# Mutating a minibinder against a Selenomonas MobA/MobL protein

The target was a MobA/MobL domain-containing protein from Selenomonas.

Target sequence: MDLQLFAIDYTKYGDKGLRSSIRHNLEQIEKHRNKIAHPEDYVTDYHLRSEQYRSGIVRHWEMEIANFRRQIANAQEEMKRRGLK

Starting binder sequence: QEMSKEEIIEFFFHILDDPQDTVNSYGDDDDDDDDDDKELKQQYLQQYLQLRRLFYEYLKKLFN

Structure prediction before any mutation:
């Protein structure tokens, strides 16, 4: 189920597209790190939510960071294959 | 300590914000104007729509 949701074929894009994808994914990682560090700024009444809700949303943000890192690694591997820096 | 019905619904909308933000990040600045950025945006849009559909079907079963 989740493989197709997060599998981008980077061989289809030009060098600028690879760099754009990496930049956007890095920005998303930073946003998600801020959500984990200060969830009360992103979830109304966060500390009043159930423990299942609070732990679940943090785990979700952590999973999203892992997914963004995977996409960056995949784009970087394609850049390496092309001889790019 | 289970989530209430209202918490489950709100939780799923928060889960959907992340792919929606990824889609919306394409086109926000001057560097995102070529065909590759449009195609990447479409890839993330399809992922968002599929995830949204799965969540709605799950909610229907849960509160049917």
């Amino acid at each position: 189920m989740d493989l197709q949701l997060f599998a981008i074929d980077y061989t289809k894009y030009g060098d600028k597209g690879l760099r754009s994808s990496i930049r956007h994914n890095l920005e998303q990682i930073e946003k998600h790190r801020n959500k984990i560090a200060h969830p009360e700024d992103y979830v109304t009444d966060y500390h009043l939510r159930s423990e299942q809700y609070r732990s679940g949303i943090v785990r979700h943000w952590e999973m999203e960071i892992a997914n963004f890192r995977r996409q960056i690694a995949n784009a970087q591997e394609e850049m390496k294959r092309r001889g790019l820096k | 300590q289970e989530m209430s019905k209202e918490e489950i619904i709100e939780f799923f909308f928060h889960i959907l914000d992340d792919p929606q933000d990824t889609v919306n990040s394409y086109g926000d600045d001057d560097d995102d104007d070529d065909d590759d950025d449009k195609e990447l945006k479409q890839q993330y849009l399809q992922q968002y729509l599929q995830l949204r559909r799965l969540f709605y079907e799950y909610l229907k079963k849960l509160f049917n």

All structures and binding effects described here were predicted by computation, and none was measured.

## 1. T22Q + Q47R

With T22Q + Q47R in the binder, the modelled interface improved. In helix 1, T22 had only grazed target Q28 and F68, whereas the longer glutamine packed against Q28. In helix 2, R47 kept the old contact with target F6 and added a salt bridge to target E64. Nearby, binder D18 traded a hydrogen bond to target H32 for one to W61. Either mutation could have supplied the gain, and both were carried forward as the template for further changes.

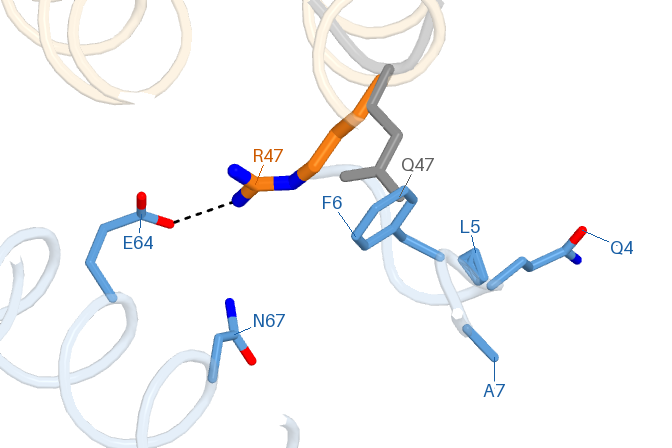
Q47R near target F6 and E64, with the old side chain in gray, the new one in orange and target residues in blue. Dashes in these pictures mark polar contacts in a single prediction; some don't hold up in repeat predictions, and the text doesn't count them.

## 2. Q1D + Y26M

Q1D + Y26M gave a far poorer predicted binder than the template. D1 still lay against target S50 and gained a hydrogen bond to the backbone of target E51, but it also brought a negative charge close to that glutamate. In the loop between the binder's helices, Y26 had rested on target H24, which methionine hardly reached. Charge repulsion and lost aromatic packing were both plausible causes.

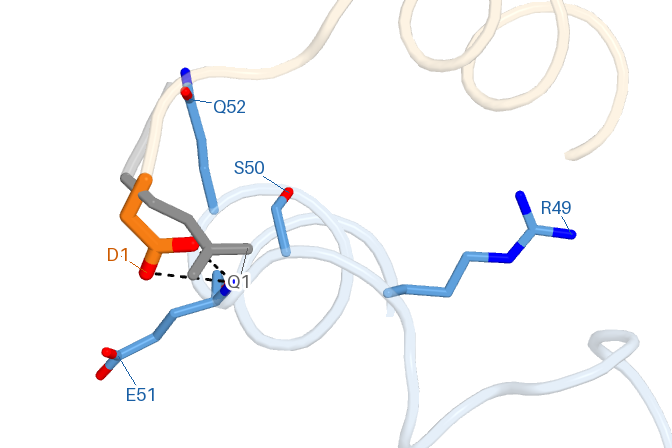
Q1D beside target S50, E51 and Q52.

## 3. F11Y + I15Y

The modelled interface deteriorated sharply with F11Y + I15Y. Like the phenylalanine before it, Y11 covered target Y53, G56 and I57, and it added a hydrogen bond to the G56 backbone. Y15 stayed against target H60 and bonded to it through its own backbone. These contacts did not explain the loss, although fitting larger, more polar side chains into a packed surface may have carried a cost.

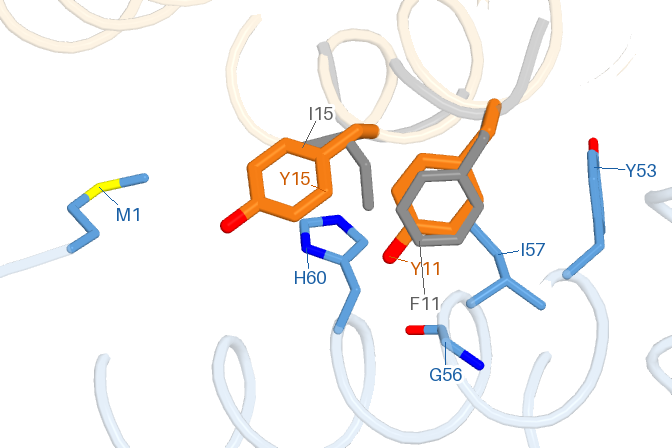
F11Y and I15Y facing target Y53, G56, I57 and H60.

## 4. F11S + D32W

The F11S + D32W mutant was a much poorer predicted binder and could not be placed reliably on the target. Serine is too small and polar to replace a phenyl ring against target Y53, G56 and I57, which made F11S the likelier cause. D32 had no consistent partner in this template, but harm from a bulky tryptophan in the loop could not be excluded.

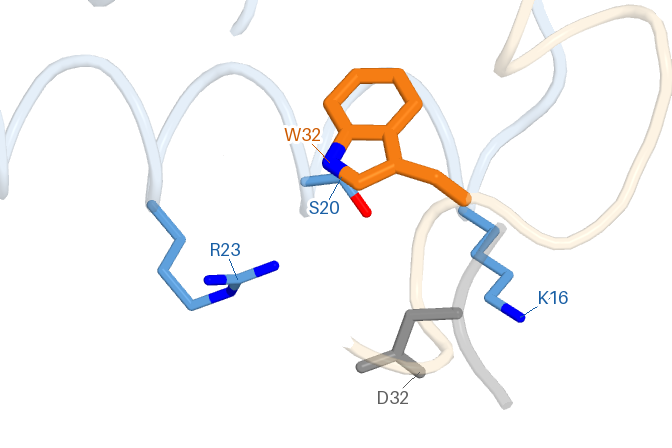
D32W with target K16, S20 and R23.

## 5. F11Y + D32G

F11Y + D32G left predicted binding about the same, and the template was retained. Y11 again preserved the packing on target Y53, G56 and I57 and bonded to the G56 backbone. G32, replacing an aspartate without a steady contact, merely brushed target S20 and R23. Tyrosine thus seemed acceptable at position 11, which pointed to I15Y, alone or combined with Y11, as the problem in mutant 3.

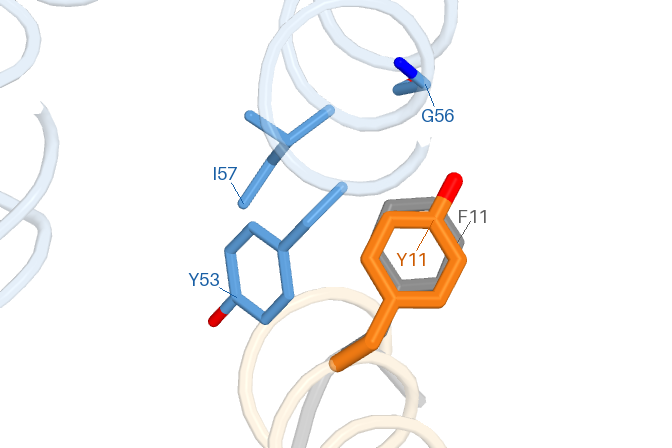
F11Y against target Y53, G56 and I57.

## 6. F11W + D18N

After F11W + D18N, the modelled interface deteriorated greatly, leaving no trustworthy binding arrangement. Binder D18 had lain against target H32, formed a salt bridge with K35 and hydrogen-bonded to H60 and W61. Asparagine has a similar shape but lacks the charge for that salt bridge. Tryptophan, meanwhile, may have been too large for the site F11 had occupied over target G56. The two effects could not be separated.

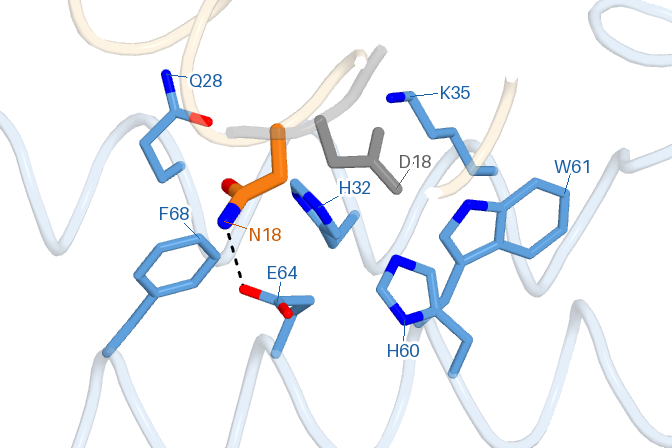
D18N among target H32, K35, H60 and W61.

## 7. P19M + D28K

P19M + D28K produced a better predicted binder and became the new template. Direct contacts offered no explanation: P19 had only skimmed target E64, and M19, D28 and K28 had no lasting partners. Elsewhere, binder E10 gained packing and a hydrogen bond with target Y53, and binder Q1 formed a backbone-to-backbone hydrogen bond with target Q52.

The benefit may have been indirect. Proline lacks the backbone NH that a helix uses for hydrogen bonding, so its removal could have steadied helix 1, while lysine could have eased repulsion within the aspartate-rich loop.

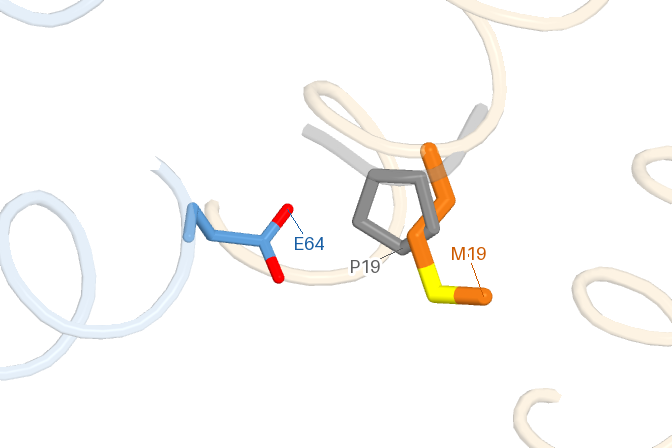
P19M shown with target E64.

## 8. Q1D + R47Q

Against the new template, Q1D + R47Q made little difference to predicted binding. D1 kept the backbone bond to target Q52 and shifted its packing from S50 to E51, again bringing like charges together. Tolerance of D1 here suggested that Y26M had caused the loss in mutant 2, though the templates differed. Q47 gave up contact with target L3 and the salt bridge to E64, but lay against L5 and F6.

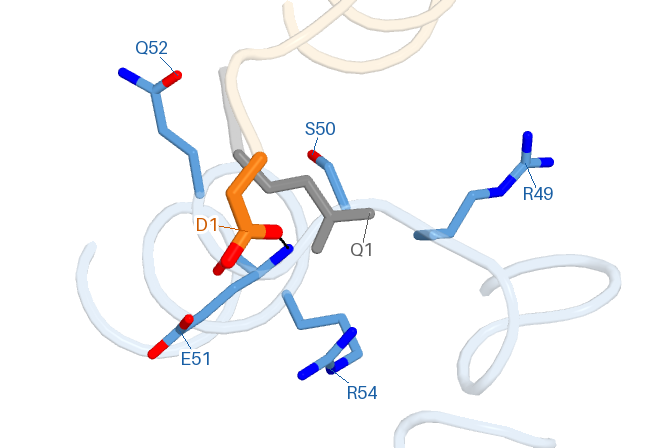
Q1D alongside target S50, E51 and Q52.

## 9. E10D + Q43L

The modelled interface held roughly level with E10D + Q43L. Although shorter, D10 maintained the salt bridge to target R49 and the hydrogen bond and packing with Y53, so either acid appeared to serve. Q43 had been at the fringe of target F6 and Y13, while leucine settled onto F6 and I8. That added hydrophobic contact brought no net gain, and neither mutation was kept.

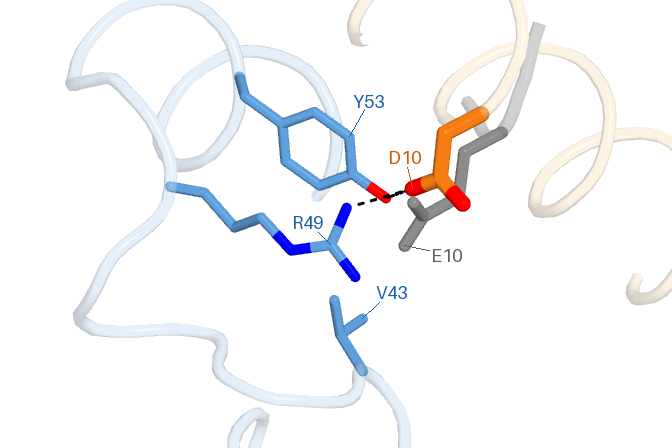
E10D near target V43, R49 and Y53.

## 10. E2P + Y44L

E2P + Y44L was about as good a predicted binder as the template. Position 2 stayed at the margin, only just reaching target Q52. Y44 had packed against target F6 and I8, whereas leucine found no stable contact. Either that packing was dispensable, or new contacts compensated, with binder Q22 meeting target F68 and binder Q43 hydrogen-bonding to target Y13.

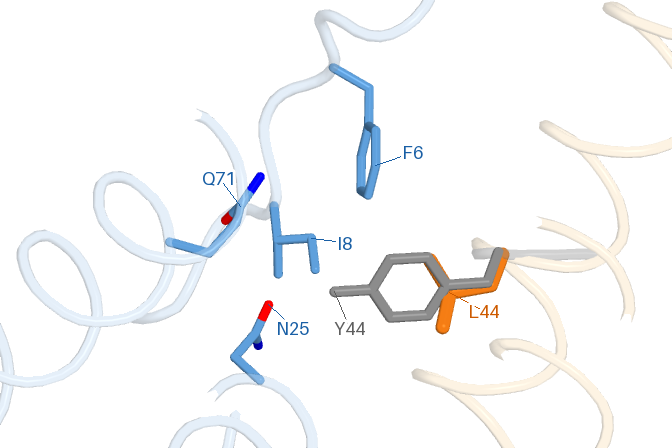
Y44L with target F6 and I8.

## 11. E39A + Q43L

Predicted binding was essentially unchanged by E39A + Q43L. Alanine surrendered most of the packing that E39 had made on target Y13, while L43 reached target I8. Binder D29 also lost both its salt bridge to target R23 and its unfavorable approach to E27. These changes may have been minor, or may have cancelled out.

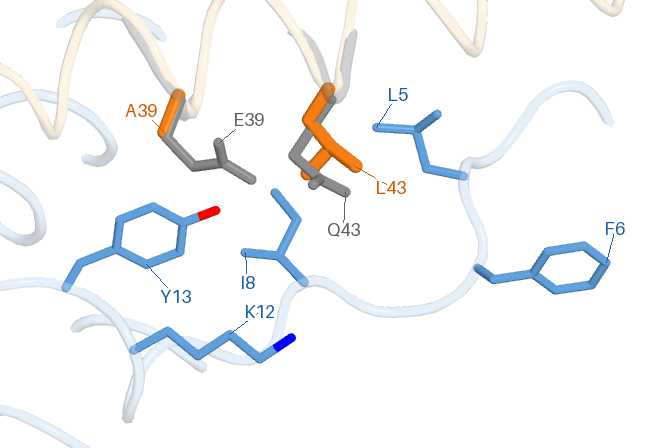
E39A and Q43L near target F6, I8 and Y13.

## 12. Q1Y + D36S

Q1Y + D36S made a poorer predicted binder. Y1 lost the packing on target S50 and the backbone bond to Q52. In helix 2, D36 had fitted against target Y13 and G17 and hydrogen-bonded to the G14 backbone, but serine made only glancing contact with them. Glycines leave the backbone accessible, and aspartate probably had the reach to use it where serine did not. Either loss could have contributed.

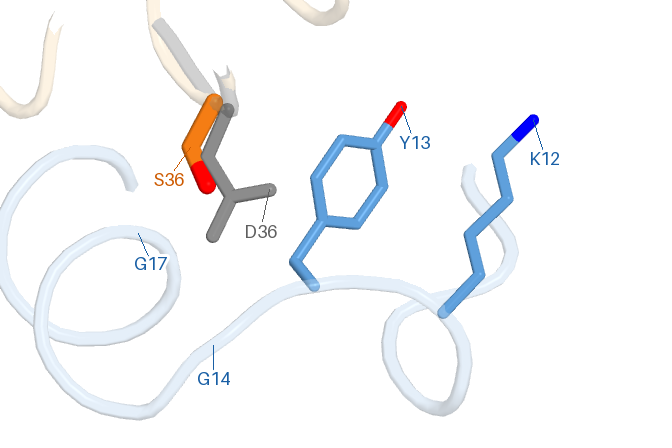
D36S beside target Y13, G14 and G17.

## 13. Q1L + F11I

With Q1L + F11I, the modelled interface fared about as well as the template's. I11 covered target Y53, G56 and I57 as phenylalanine had, suggesting that this patch needed suitable hydrophobic bulk more than an aromatic ring. L1 lost the same contacts with target S50 and Q52 as Y1 had, so D36S became the more likely cause of the decline in mutant 12.

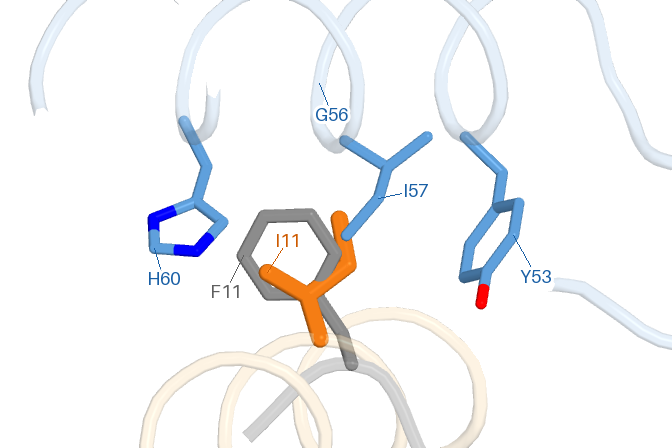
F11I facing target Y53, G56 and I57.

## 14. Q43L + R47Q

Combining Q43L + R47Q had no clear effect on predicted binding. L43 turned a faint contact with target F6 into packing. Q47 also lay on F6, exchanged target L3 for L5 and lost the salt bridge to E64. A salt bridge can contribute little overall because both charges must shed some water to pair, which may have applied here.

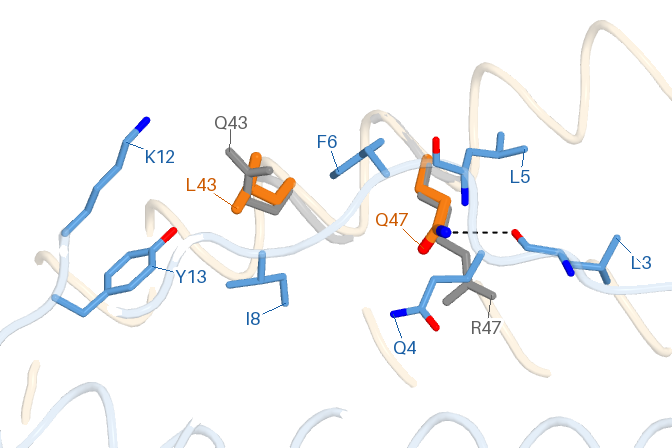
Q43L and R47Q with target L3, L5, F6 and I8.

## 15. E2P + R47Q

The E2P + R47Q mutant roughly matched the template as a predicted binder. Proline, like glutamate, scarcely met target S50 and Q52. In place of arginine's salt bridge, Q47 hydrogen-bonded to the backbone of target L5 while packing on L5 and F6. Binder Y44 lost its contact with F6 without evident cost.

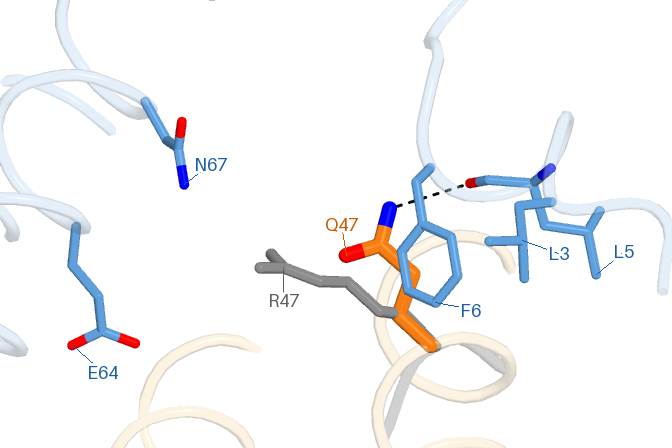
R47Q near target L5, F6 and E64.

## 16. H14Q + R47Q

H14Q + R47Q neither clearly improved nor worsened the modelled interface. Q14 remained on target I57 but lost histidine's hydrogen bond to Y53, and binder E10 also let go of that tyrosine. Q47 lost the E64 salt bridge, but packed on target F6 and bonded to its backbone. The repeated tolerance of R47Q hinted that T22Q had mattered more in mutant 1, although neither of that mutant's changes was tested alone.

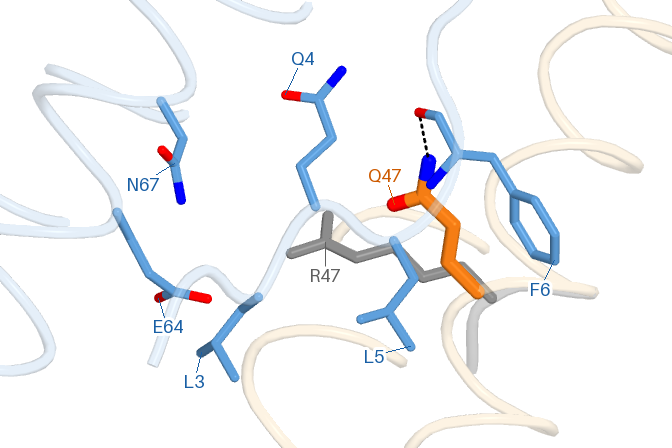
R47Q among target L3, L5, F6 and E64.

## The best design and what the target favored

Mutant 7 was the best design, carrying P19M + T22Q + D28K + Q47R. It was a far better predicted binder than the starting sequence, and its interface was modelled with confidence.

Final binder sequence: QEMSKEEIIEFFFHILDDMQDQVNSYGKDDDDDDDDDKELKQQYLQRYLQLRRLFYEYLKKLFN

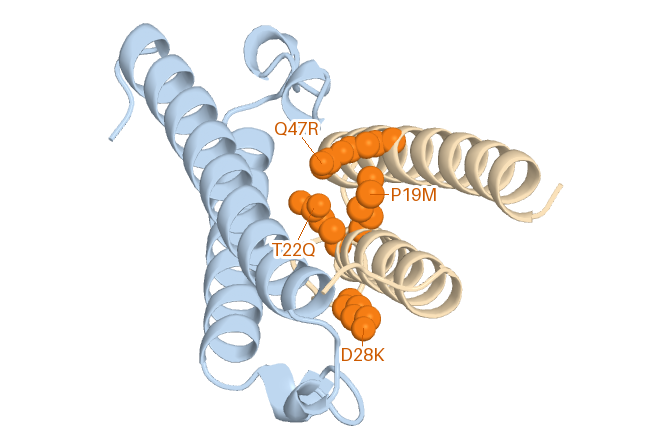
The final complex, with the target in pale blue, the binder in pale orange and the side chains that differ from the start as orange spheres.

Because mutations came in pairs, preferences at single positions remained inferences. In binder helix 1, the predictions favored a medium to large hydrophobic side chain at position 11, over target Y53, G56 and I57, where phenylalanine, tyrosine and isoleucine all served. They also favored keeping I15 against target H60 and a negatively charged D18 among target K35, H60 and W61. Either acid at position 10 could pair with target R49. The gains came with Q22 on target Q28, introduced alongside R47, and with the M19 and K28 pair, which made no steady target contact.

Beyond helix 1, the predictions favored an aromatic Y26 on target H24 and an aspartate at position 36 reaching the backbone of target G14. Binder positions 1, 2, 14, 39, 43 and 44 appeared more forgiving, and position 47 accepted arginine or glutamine against target F6.

The changes to avoid, as far as the predictions showed, were I15Y, Y26M, D36S and probably F11S, with F11W, D18N and D32W also under suspicion. Extra hydrogen bonds or packing contacts did not by themselves ensure a better predicted binder.